# Variants of an antibody Fv against an HTH hxlR-type domain-containing protein

The target was an HTH hxlR-type domain-containing protein from Eubacteriales.

Target sequence, whose residues carry no prefix: MEQTELEEFIESIRSSDISGECSVKRALDVVGGKWKLNILTLIVQLDTVRFNEMKRRLYGITNTMLTNSLKELEADKLIKRTQYNEMPLRVEYSLTEKGKSILPVLLELSKWWKQYTTDI

Starting Fv and first reference, numbered sequentially along its heavy (H:) and light (L:) chains: VH: QVQLVQSGAEVKKPGASVKVSCKASGYIFTKREINWVRQAPRQGLEWMGMIYADTGEARYAQKFKDRVTMTRDTSTSTVYMELSSLRSEDTAVYYCARFPEADEGIPVDYWGQGTLVTVSS VL: DIVMTQTPLSLSVTPGQPASISCRSSESLKYTDGYTYLYWYLHKPGQPPQLLIYLVSNRYSGVPDRFSGSGSGTDFTLKISRVEAEDVGVYYCMQMLQIPPTFGGGTKVEIK

All structures and binding effects were predicted from computer models of the interface, and none was measured.

## H:D103Q

In CDR-H3, H:D103 formed a salt bridge with R50 and hydrogen-bonded to the side chain and backbone of N52. With neutral glutamine, predicted binding was about the same, and the reference was kept. The variant could not be placed reliably, so its contacts offered no explanation.

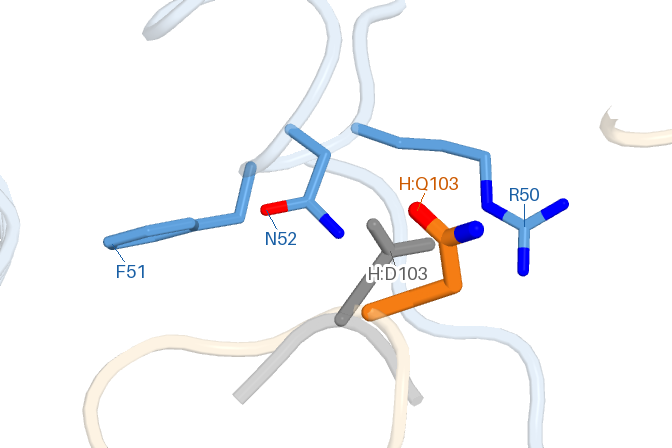
H:D103Q is shown near R50, F51 and N52, with the old side chain gray, the new one orange and target residues blue. Dashes in these pictures mark polar contacts in a single prediction; the text goes by what most predictions agree on, which may be fewer bonds.

## L:D33W

L:D33 in CDR-L1 also paired with R50. The tryptophan variant was predicted to bind more weakly and was dropped. Its pose was uncertain, but a bulky, uncharged ring may be a poor substitute for a small acid beside this arginine.

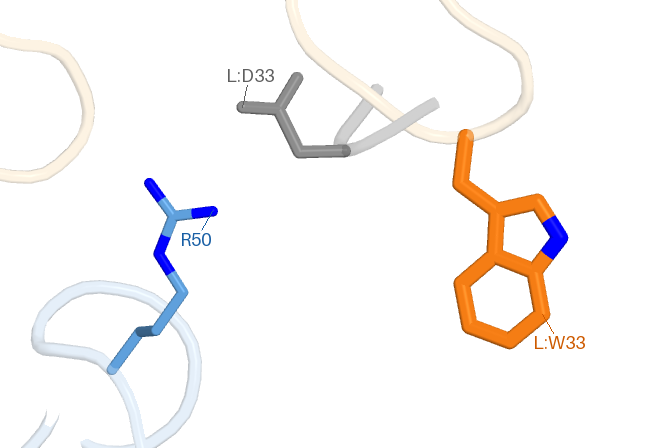
L:D33W is overlaid on the reference pose beside target R50.

## L:Y35H + L:L97F

L:Y35 hydrogen-bonded to N52 and lay against it, while L:L97 in CDR-L3 touched P88. The modelled interface deteriorated, and neither change was kept. No dependable pose emerged, and either change could have been responsible.

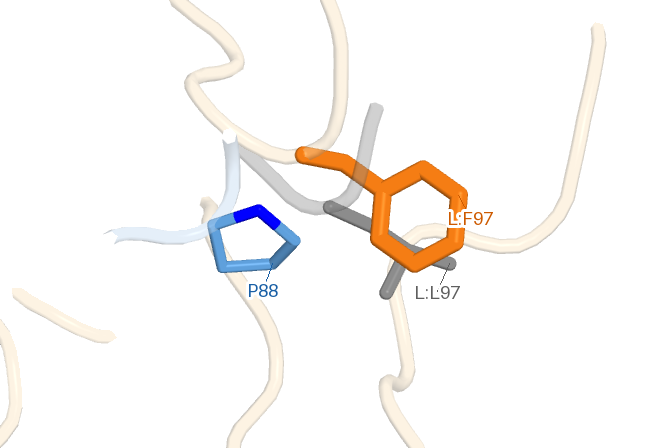
L:L97F is shown with target P88.

## H:E101V + H:V108E

Within CDR-H3, H:E101 rested against L89 and V91, whereas H:V108 had no consistent partner. This pair improved the modelled interface and became the reference.

H:V101 touched L89, and H:E108 made no steady contact in this model. Nearby, H:E104 gained a salt bridge with R81, and H:D103 traded its hydrogen bonds to N52 for contacts with V91. Valine plausibly suited the hydrophobic patch better than a carboxylate, although the two changes were not separated.

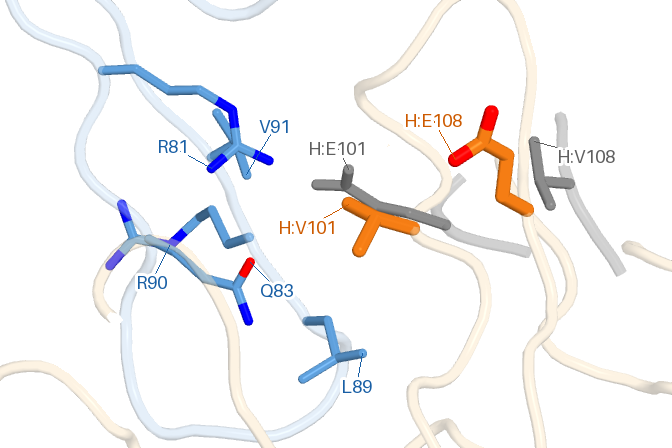
H:E101V + H:V108E is shown with target R81, Q83, L89, R90 and V91.

## H:F99Y

H:F99 in CDR-H3 only grazed M87 and L89. Adding a hydroxyl made little difference to predicted binding, so phenylalanine stayed. The tyrosine found no regular partner, H:D103 shifted from V91 back to N52, and L:M96 lost contact with M87. These shifts may have roughly cancelled out.

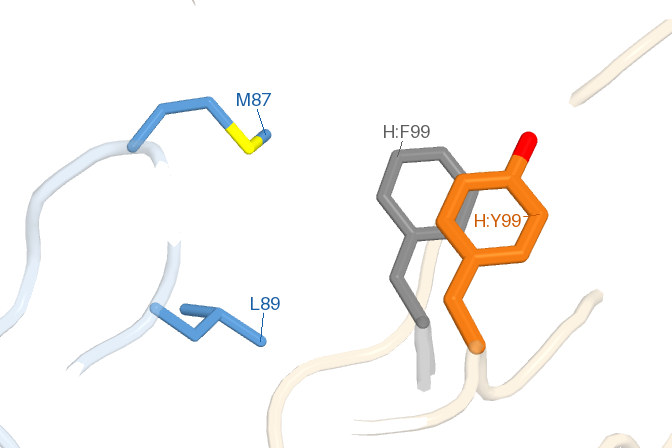
H:F99Y appears beside target M87 and L89.

## H:R32Y

H:R32 in CDR-H1 hydrogen-bonded to Q83 and sat close to R81, another positive residue. With tyrosine there, the Fv was predicted to bind more tightly, and the change was carried forward. The ring lay against R81, suggesting that useful packing had replaced charge repulsion.

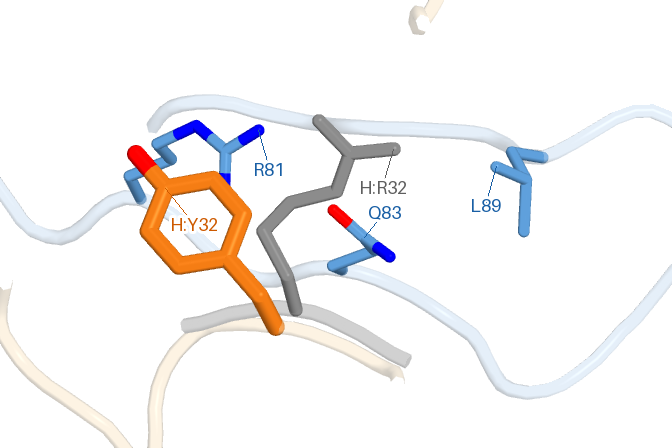
H:R32Y is shown with target R81, Q83 and L89.

## H:E108W + L:L97I

In the current reference, H:E108 formed a salt bridge with K71, and L:L97 still touched P88. The modelled interface deteriorated sharply, and the pair was discarded. No reliable pose was obtained. Removing the charge opposite K71 was a plausible cause, though the tryptophan's bulk or the isoleucine's different branching could also have mattered.

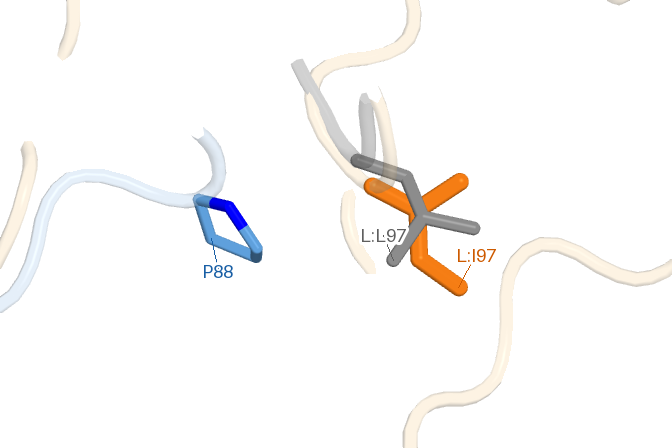
L:L97I is overlaid on the reference pose next to target P88.

## L:P101W

L:P101 in CDR-L3 sat against M87. Tryptophan gave much weaker predicted binding, leaving the reference unchanged. The variant's placement was uncertain, but so large a side chain may not have fitted the space around M87.

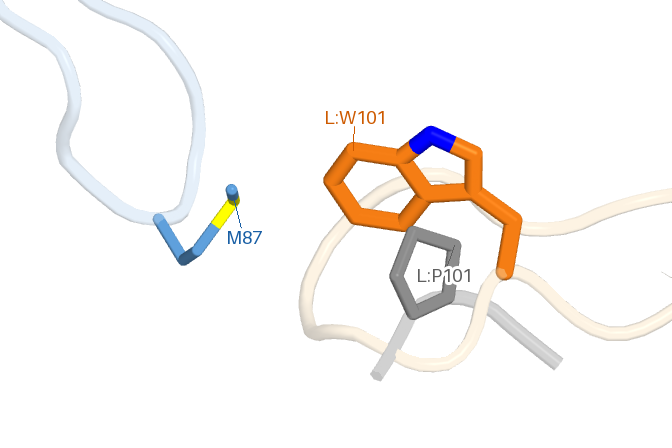
L:P101W appears with target M87.

## H:K31S

H:K31 in CDR-H1 met E74 through packing and a salt bridge, and its backbone hydrogen-bonded to R81. The serine variant was predicted to bind more tightly and took over as the reference.

H:S31 hydrogen-bonded to E74, kept the backbone bond and packed against R81. Elsewhere, H:I28 reached E74, H:D54 paired with K80, H:D103 moved from V91 to the N52 backbone, and L:D33 lost its bridge to R50. A small, neutral side chain probably satisfied E74 without bringing positive charge near R81.

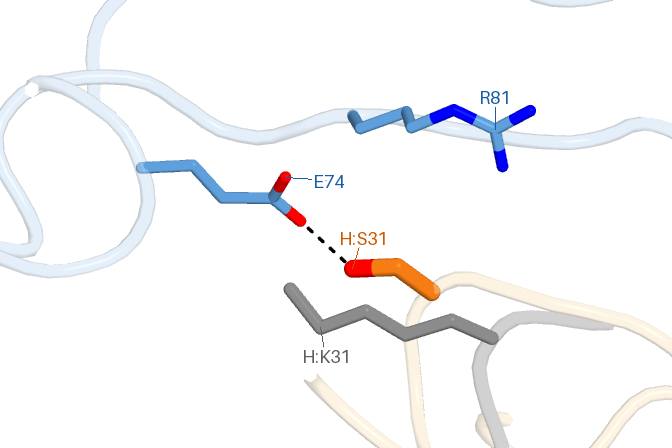
H:K31S is shown with target E74 and R81.

## H:G105Q

H:G105 in CDR-H3 made only glancing contact with F51, N63 and T67. Glutamine caused a large deterioration in the modelled interface and was not retained.

The new side chain pressed against F51 and T67, and H:F99 reached M87. However, H:S31 lost its hydrogen bond to E74 and its packing against R81, and H:D54 lost its bridge to K80. Extra bulk in one loop seemed to have displaced the others.

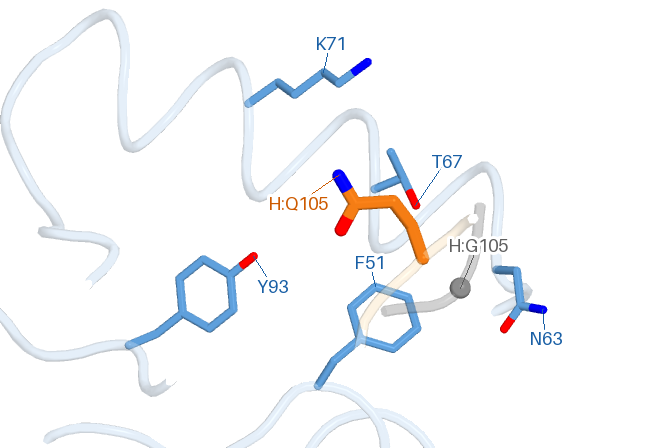
H:G105Q is shown among target F51, N63, T67, K71 and Y93.

## H:Y52N

H:Y52 in CDR-H2 leaned on Q83 and hydrogen-bonded to its backbone. The modelled interface improved with asparagine, which entered the reference.

H:N52 preserved the backbone bond. H:E33 exchanged its earlier hydrogen bond to Q83 for one from its own backbone, packed against Q83 and bonded to the N85 backbone, while H:E57 stopped packing against N85. The smaller residue may have let this target strand settle closer to H:E33.

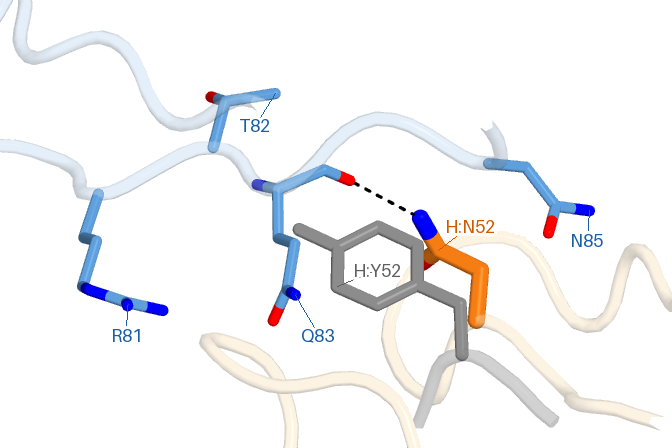
H:Y52N appears alongside target R81, T82, Q83 and N85.

## H:N52Y + H:A58L

H:N52 held the Q83 backbone, and H:A58, also in CDR-H2, lightly brushed N85. This variant was predicted to bind more weakly and was set aside. Tyrosine packed against Q83 and N85, but H:E33 lost its recently gained contacts, and H:L58 scarcely reached N85. That reversal pointed to the tyrosine, without excluding an effect of the leucine.

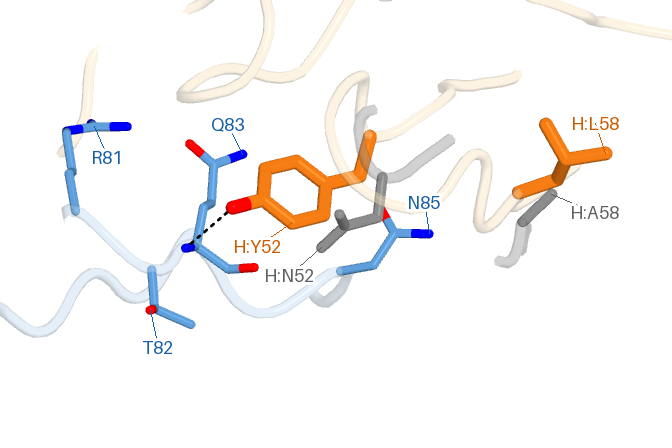
H:N52Y + H:A58L is shown with target R81, T82, Q83 and N85.

## H:E108A

H:E108 remained paired with K71. With alanine, the Fv was predicted to bind far more weakly, so glutamate stayed. Although no trustworthy pose emerged, this single change added no bulk, which suggested that the lost salt bridge mattered here and perhaps in the earlier H:E108W variant.

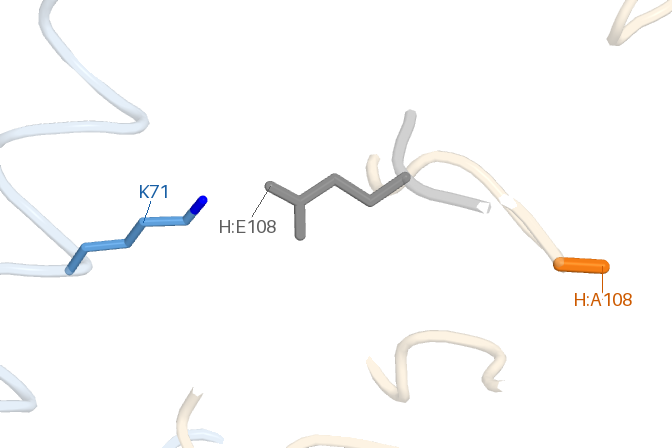
H:E108A is overlaid on the reference pose near target K71.

## H:A58S + L:P101A

H:A58 skimmed N85, and L:P101 rested on M87. Predicted binding was essentially unchanged, and the reference stood.

Both new residues kept those contacts. H:W47 and H:M50 reached M87 and H:E33 gained a hydrogen bond to N85, while H:E57 lost its backbone bond to N85 and H:E104 left F51. Position L:101 appeared to have room for a small residue, though not for tryptophan.

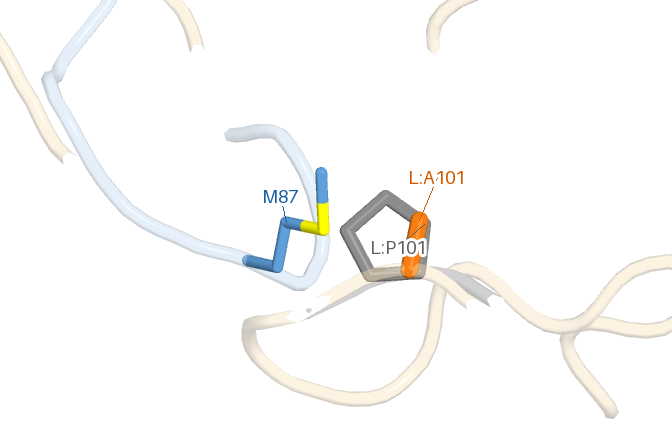
L:P101A is shown beside target M87.

## The final reference

The best design carried H:K31S + H:R32Y + H:Y52N + H:E101V + H:V108E. It was predicted to bind far more tightly than the start, with a confidently modelled interface.

Final sequence: VH: QVQLVQSGAEVKKPGASVKVSCKASGYIFTSYEINWVRQAPRQGLEWMGMINADTGEARYAQKFKDRVTMTRDTSTSTVYMELSSLRSEDTAVYYCARFPVADEGIPEDYWGQGTLVTVSS VL: DIVMTQTPLSLSVTPGQPASISCRSSESLKYTDGYTYLYWYLHKPGQPPQLLIYLVSNRYSGVPDRFSGSGSGTDFTLKISRVEAEDVGVYYCMQMLQIPPTFGGGTKVEIK

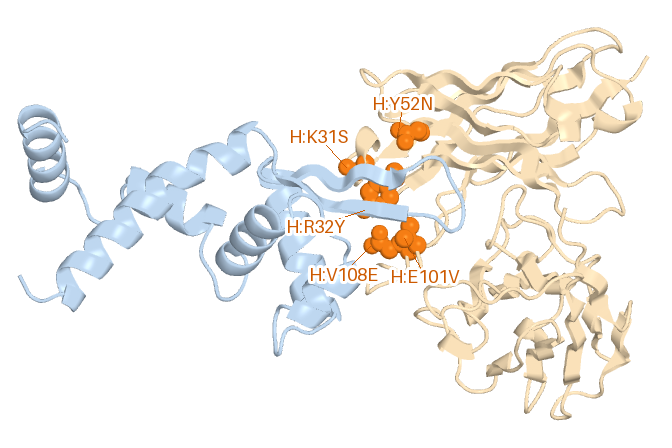
The whole final complex is shown with the target pale blue, the binder pale orange and side chains that differ from the start as orange spheres.

## What this target wants from a binder

The predictions favored acids facing the target's basic residues: H:D103 at R50, H:E104 at R81, H:D54 at K80 and H:E108 at K71. Support was strongest for H:E108, whereas H:103 tolerated glutamine. Near R81, they preferred a small polar residue at H:31 and an aromatic one at H:32. Along Q83 and N85, they favored a compact hydrogen-bonding residue at H:52, with H:E33 close to the target.

From M87 to V91, the favored surface was largely hydrophobic. L:M96, L:I99 and a small residue at L:101 surrounded M87, while L:Y31, L:Y37 and L:L97 covered P88, and H:V101 met L89 and V91.

The models argued against positive charge near R81, removal of the acid at H:108, and bulky replacements at H:52, H:105, L:33 and L:101.